Editing a nanobody against ixochymostatin

The target was ixochymostatin, a protein from Ixodes ticks, and the sequence used may represent just one domain of it. The binder was a 124-residue nanobody, numbered sequentially along its chain rather than by an antibody scheme. All structures and effects on binding were computed, and none was tested by experiment.

Target sequence: MKTYVLQALLLTLAVAVVRAANTGIEWPPKPQKCAEGETWKECVGSSCAELTCEHPEPSLGCTYDCNYGCYCAPDFFRNANKECVKKDKCP

Starting nanobody: QVQLQESGGGLVQAGESLRLSCAASGGTFRLNVMGWFRQAPGKEREFVASIELGDGDTYAMDFVKGRFTISRDNSKNTLYLQMNSLKPEDTAVYYCAAFPYRTYRPKPSSAAYWGQGTQVTVSS

The two are predicted to dock like this:
Amino acid sequence: MKTYVLQALLLTLAVAVVRAANTGIEWPPKPQKCAEGETWKECVGSSCAELTCEHPEPSLGCTYDCNYGCYCAPDFFRNANKECVKKDKCP
Amino acid sequence: QVQLQESGGGLVQAGESLRLSCAASGGTFRLNVMGWFRQAPGKEREFVASIELGDGDTYAMDFVKGRFTISRDNSKNTLYLQMNSLKPEDTAVYYCAAFPYRTYRPKPSSAAYWGQGTQVTVSS
């Protein structure tokens, strides 16, 4: 009785492993080197991920989406050229 | 496994236009950014333009600004590069790349997936 359940479980685990390997996308992404003024962030909500020169005020709450990437570091702001700069360098 | 396939390359005269396509297939869509790079013979691969797949925000390098436009099909996993006013200096192999994270200035070393490339040749 337990033998065929174990065999079925091993087969389902093997299929899951093969499918995960064949998806082609490694997840979660490995940390990357970011540009000057940026820092690598993991699983951050879009509304809290970074500040911009156009909207320099923090959001009161974070969205529950999960984003990975290079975002402006604390006290840096994304400008129109997609660079992270200090606030006194914002237009 | 994510696969990227470029198409639309070819031989054109200076001043003409060409539209490249990149079809993405074969995996879960955790991709955040797609972009175009190019490599001329004997030169390093260089970034051309990128688009964020979520909000459609785009970025293009100054050397193609105003001539090249990156876009994507709303309902497809297809990336486009519209190349106008082509110059002999634009001659290169063009590569599609994909990133499972957010980045505005992607580097070749940080791409998770590459296409095989499509040749663009611009004669004077």

The site on the target combined a loop running from T23 through I25, W27 and P29 to Q32, a strand surface including W40 and Y68 to Y71, and a basic patch around R78 and K82. The nanobody approached mainly through CDR3, with CDR1 beside the loop and CDR2 beside the basic patch. Every edit was to the nanobody, and each mutant was made from and compared with the best design so far, the incumbent.

Mutant 1. Y101G removed a CDR3 tyrosine that lay against the target's P29, Q32, W40 and Y68. The mutant was far less likely to bind, by the model, and was dropped. It could not be placed on the target with confidence. Glycine offers no side chain to cover proline and aromatic rings, and it loosens the backbone, so the edit probably removed an anchor.

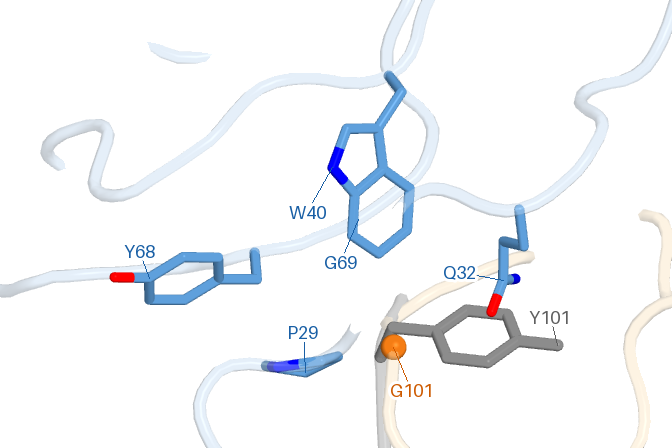
Y101G beside the target's P29, Q32, W40 and Y68, with the old side chain gray, the new residue orange and target residues blue, as in all the close-ups. Each close-up shows one of several predicted models, with close polar atoms joined by dashes; the text goes by what most predictions agree on, which may be fewer bonds.

Mutant 2. Y113R replaced a CDR3 tyrosine that rested on the target's G24 and I25 and hydrogen-bonded to their backbone. The modelled interaction got stronger, and this mutant became the incumbent. R113 bonded to the backbone of T23 and G24, while the binder's S110 gained a hydrogen bond to the target's Q32. A long, flexible hydrogen-bond donor may suit the exposed carbonyls of this loop better than a rigid ring.

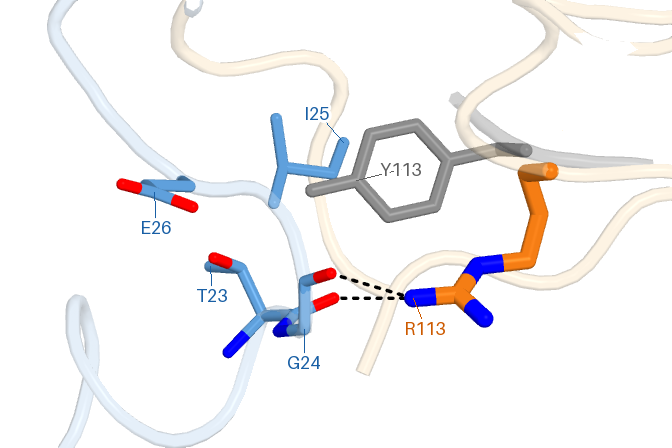
Y113R next to the target's T23, G24, I25 and E26.

Mutant 3. Y59R in CDR2 was combined with Y104F in CDR3. In the incumbent, Y59 touched the target's N81 and K82, and Y104 lay against R78 and K82. Together the edits made the modelled interaction much stronger, and both were carried forward. R59 touched only K82, and F104 kept the tyrosine's partners. The binder's R102 gained a hydrogen bond to the target's C70 backbone, while its V2 left the target's I25. Losing the hydroxyl at 104 may have let CDR3 settle better, but neither edit was tested alone, so the credit could not be divided.

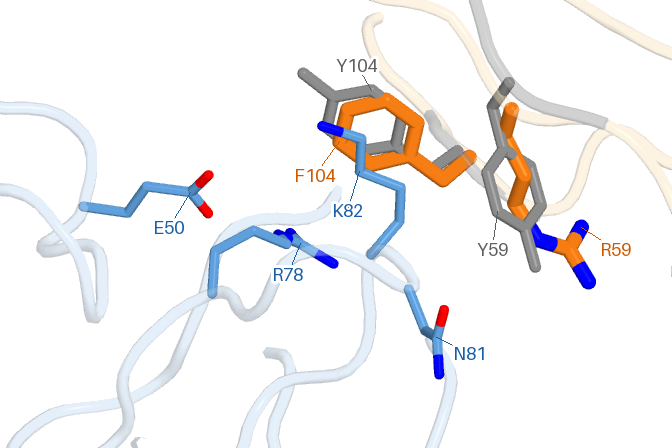
Y104F and Y59R with the target's E50, R78, N81 and K82.

Mutant 4. P100S changed a CDR3 proline that sat against the target's I25 and P29. By the model, this design was more likely to bind, and it took over as incumbent. The serine only grazed I25, E26, W27 and P29, so added contact did not explain the gain. A small residue free of proline's backbone constraint perhaps let its CDR3 neighbors seat themselves better.

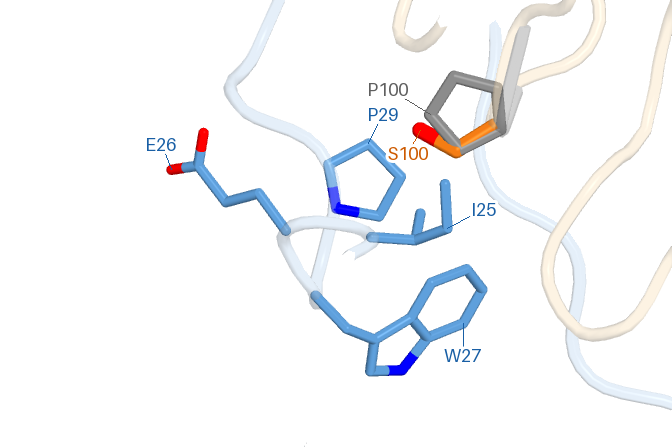
P100S alongside the target's I25, E26, W27 and P29.

Mutant 5. Y101R put arginine in place of the tyrosine, which now touched the target's G69 as well as P29, Q32, W40 and Y68. The modelled interaction got much weaker, and the tyrosine stayed. No reliable binding arrangement emerged. Arginine is large, but its charged, flexible side chain was probably a poor substitute for a ring on this mostly nonpolar patch.

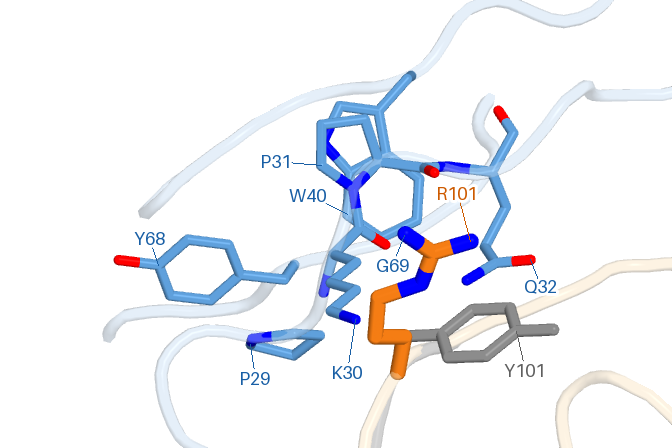
Y101R, laid onto the earlier design's pose, near the target's P29, Q32, W40 and Y68.

Mutant 6. R102K altered a CDR3 residue with several roles. R102 paired its main chain with that of the target's Y68 and C70, made a further hydrogen bond to the C70 backbone, lay against Y71 and formed a salt bridge with E50, despite the like charge of R78 nearby. Lysine left the design less likely to bind, by the model, and was not kept. The main-chain pairing and Y71 contact survived, but the salt bridge and the extra C70 bond went. Charge alone seemed insufficient: arginine's branched guanidinium group can serve several partners that lysine's shorter side chain may not reach.

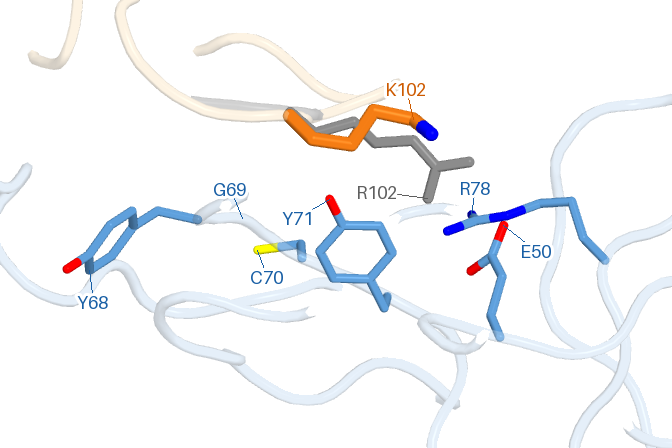
R102K among the target's E50, Y68, C70, Y71 and R78.

Mutant 7. R102L came with R113Y, a return to the starting residue. In the incumbent, R102 engaged the target's E50 and the Y68 to Y71 strand, while R113 bonded to the G24 backbone and leaned on G24 and I25. A much weaker modelled interaction followed, and both arginines stayed. The model found no convincing placement. Leucine can form neither a salt bridge nor side-chain hydrogen bonds, and the tyrosine undid an earlier gain, so both edits plausibly contributed.

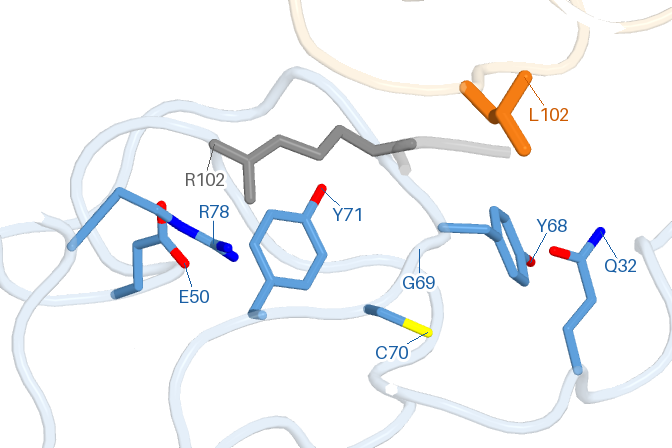
R102L with the target's E50, Y68, C70, Y71 and R78.

Mutant 8. Y101M offered a flexible, nonpolar side chain where the ring met the target's P29, Q32, W40, Y68 and G69. This design was much less likely to bind, by the model, and was discarded. Methionine reached P29, Q32 and W40 but not Y68 or G69. The binder's R102 also lost its extra bond to C70, and its R105 lost a hydrogen bond to the target's K82 backbone. The patch apparently needed the breadth of a ring as well as hydrophobicity.

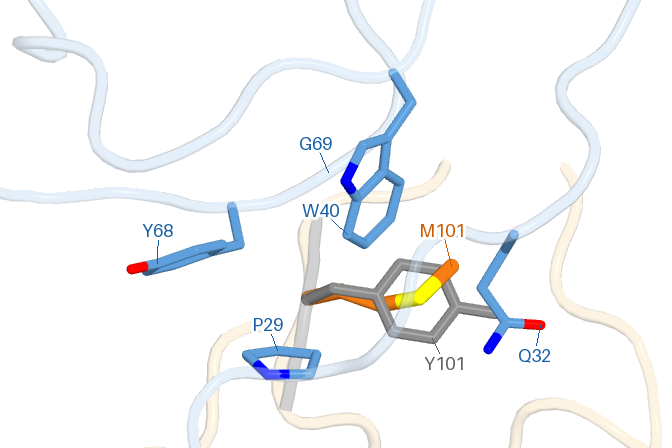
Y101M facing the target's P29, Q32, W40, Y68 and G69.

Mutant 9. S110H enlarged the CDR3 serine that hydrogen-bonded to the target's Q32. The modelled interaction weakened sharply, so the incumbent stood. Histidine kept a hydrogen bond to Q32 and also pressed against it, while the binder's R113 lost touch with the target's I25. These small changes did not readily explain so large a drop, though the ring may have crowded the end of CDR3.

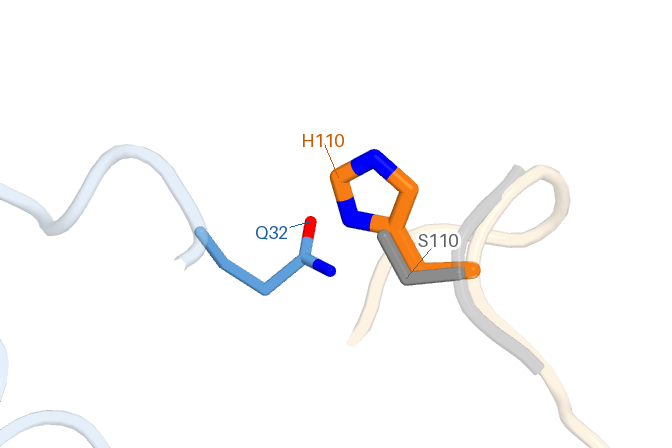
S110H beside the target's Q32.

Mutant 10. L31K in CDR1 was paired with F104Y. L31 had rested on the target's I25, and F104 on R78 and K82. The pair made the nanobody far less likely to bind, by the model, and neither edit was retained. K31 traded I25 for a salt bridge with the target's D65, while Y104 kept the same neighbors. Elsewhere, the binder's R30 left W27, R59 left K82, and R102 lost its extra bond to C70. That bond had appeared when F104 came in, which hinted at a cost from the hydroxyl, although losing the leucine's nonpolar contact could have mattered as much.

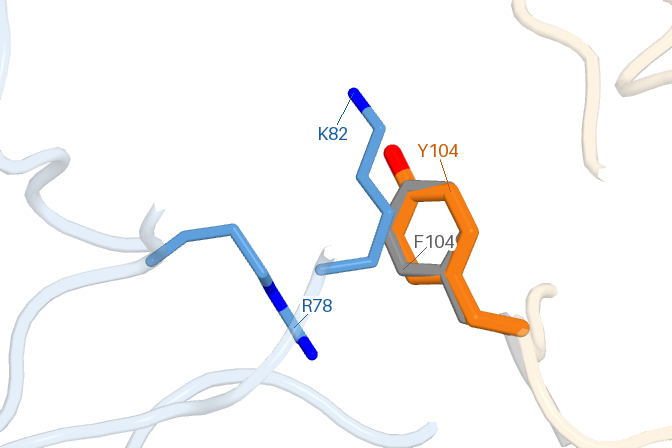
F104Y against the target's R78 and K82.

Mutant 11. R102F put an aromatic ring in place of the arginine that linked the target's E50, C70 and Y71. The modelled interaction became far weaker, and the edit was rejected. The complex had no trustworthy predicted arrangement. A ring might in principle lie against Y71, but it offers nothing to E50 or the C70 carbonyl, which suggested that polar contacts mattered more here than bulk.

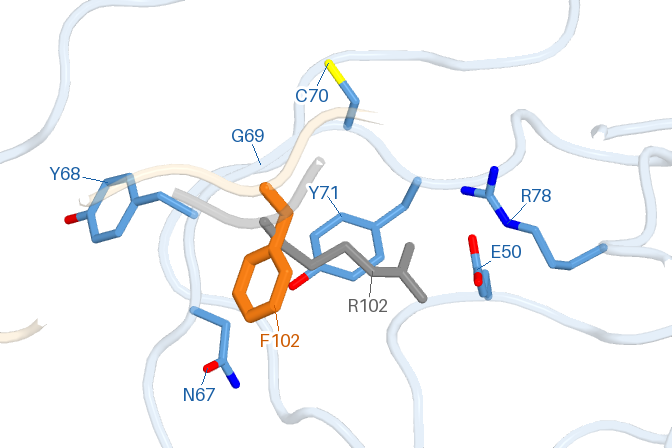
R102F, laid onto the earlier design's pose, near the target's E50, Y68, C70, Y71 and R78.

Mutant 12. R59W and Y101Q were made together, replacing the arginine that touched the target's K82 and the tyrosine that covered P29, Q32, W40, Y68 and G69. By the model, binding was much less likely, and the incumbent was unchanged. W59 touched N81 and K82. Q101 hydrogen-bonded to Q32 and still met P29 and W40, but it lost Y68 and G69, and the binder's R102 lost its extra C70 bond. The resemblance to Y101M pointed to the missing ring, though this pair alone could not settle the cause.

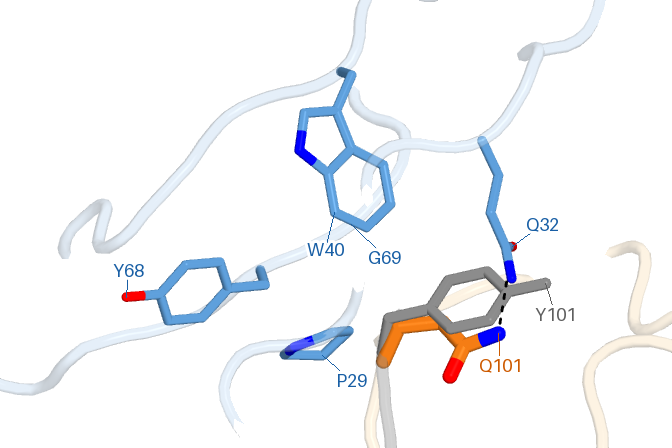
Y101Q among the target's P29, Q32, W40, Y68 and G69.

Mutant 13. S100Y placed a large ring where serine had only brushed the target's I25, E26, W27 and P29. The result was a much weaker modelled interaction, and serine was retained. Y100 lay against E26, W27 and P29, and the nanobody shifted on the target. Its A111 gained a main-chain hydrogen bond with I25, but R59 left K82 and R102 lost its extra bond to C70. Filling this space probably pushed the binder away from more valuable contacts.

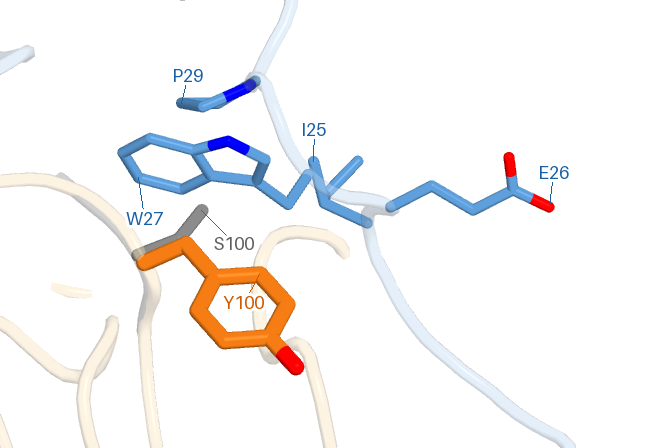
S100Y by the target's I25, E26, W27 and P29, with the old binder laid onto the new pose.

Mutant 14. R102G stripped away the side chain that met the target's E50, C70 and Y71, leaving the main chain that had paired with Y68 and C70. The model made this mutant far less likely to bind, and it was set aside. Its position on the target was uncertain. Glycine can still make main-chain hydrogen bonds, so that pairing seemed to need support from a suitable side chain.

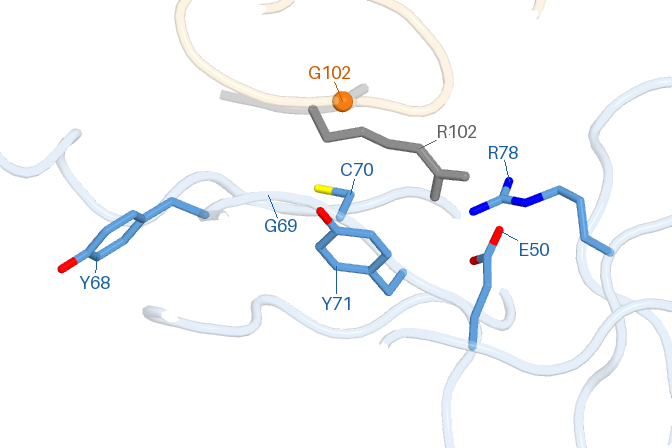
R102G, laid onto the earlier design's pose, with the target's E50, Y68, C70, Y71 and R78.

Mutant 15. R59W was now tried alone, replacing the CDR2 arginine beside the target's K82. The modelled interaction got weaker, and arginine stayed. Tryptophan touched both N81 and K82, but the binder's R105 lost its bond to the K82 backbone, so the bulky ring may have disturbed the local fit. The drop was smaller than in mutant 12, implying that Y101Q had added a cost of its own.

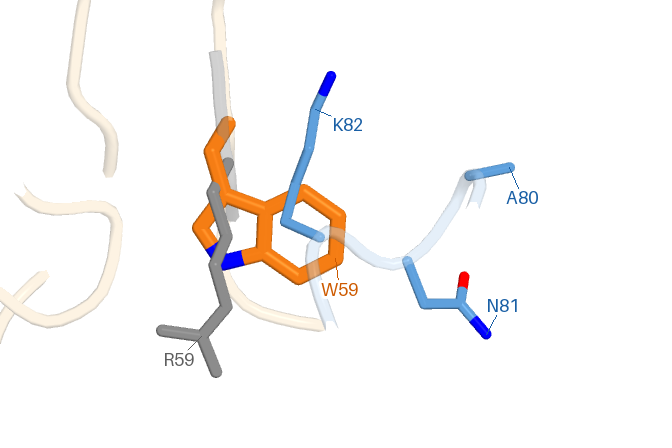
R59W next to the target's A80, N81 and K82.

Mutant 16. S100R and R105K both changed CDR3. S100 had skimmed the target's loop from I25 to P29, while R105 bonded to the K82 backbone and sat near the like-charged R78. The double mutant was much less likely to bind, by the model, and was not adopted. No dependable pose was found. Arginine may have been too large for position 100, as tyrosine seemed to be, and lysine may have missed the K82 backbone, but the effects could not be separated.

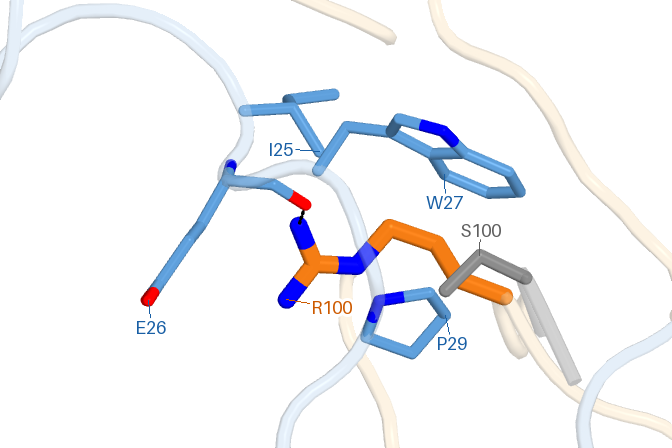
S100R beside the target's I25, E26, W27 and P29.

Mutant 17. R30K shortened a CDR1 arginine that hydrogen-bonded to the target's T23 and lay along I25 and W27. Although the charge was preserved, the modelled interaction got far weaker, and the incumbent remained. K30 kept only W27, and across the interface the binder's R59 and R105 both lost their contacts with the target's K82. Arginine's reach and flat tip probably held the loop in a way that helped orient the whole nanobody.

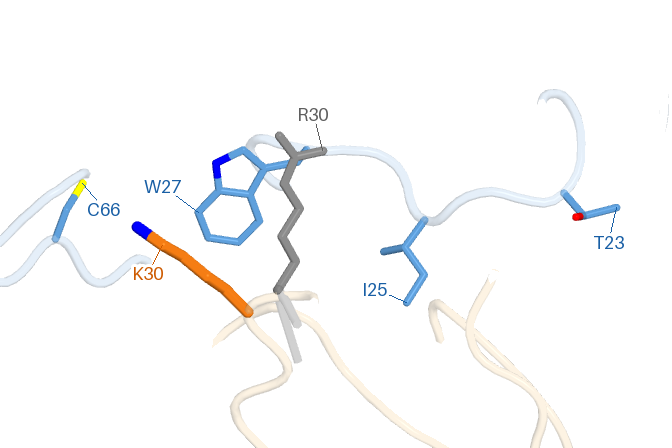
R30K with the target's T23, I25, W27 and C66.

The best design overall was mutant 4, carrying Y59R, P100S, Y104F and Y113R. Its modelled interaction was far stronger than that of the starting nanobody, and its interface was predicted with confidence.

Final nanobody: QVQLQESGGGLVQAGESLRLSCAASGGTFRLNVMGWFRQAPGKEREFVASIELGDGDTRAMDFVKGRFTISRDNSKNTLYLQMNSLKPEDTAVYYCAAFSYRTFRPKPSSAARWGQGTQVTVSS

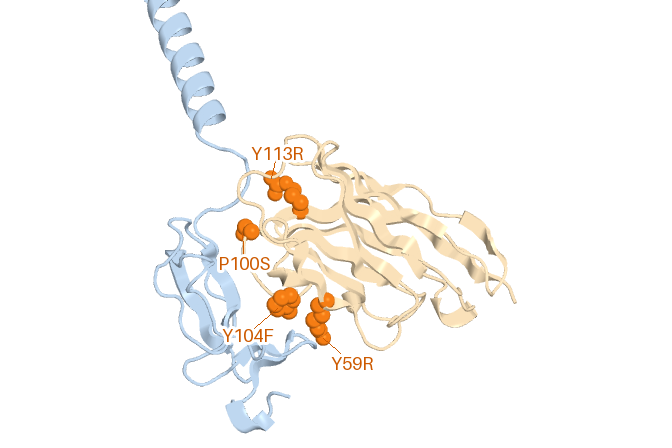
The whole final complex, with the target pale blue, the binder pale orange and side chains that differ from the start shown as orange spheres.

The predictions favored a binder centered on two adjacent CDR3 residues: a tyrosine at 101 to cover the target's P29, W40 and Y68, and an arginine at 102 to reach E50 while pairing with the Y68 to C70 strand. Along the target's T23 to Q32 loop, they favored arginines at binder positions 30 and 113 for hydrogen bonding and small serines at 100 and 110. Near the target's R78 and K82, arginine at 59 did better than tryptophan. The binder's nonpolar L31 and F104 and its R105 were supported only by paired edits, and its D57 salt bridge to K82 was never tested. The changes to avoid, by the model, were losing the ring at 101, replacing arginine at 30 or 102 even with lysine, and adding bulk at 100 or 110, where extra local contact came with losses elsewhere.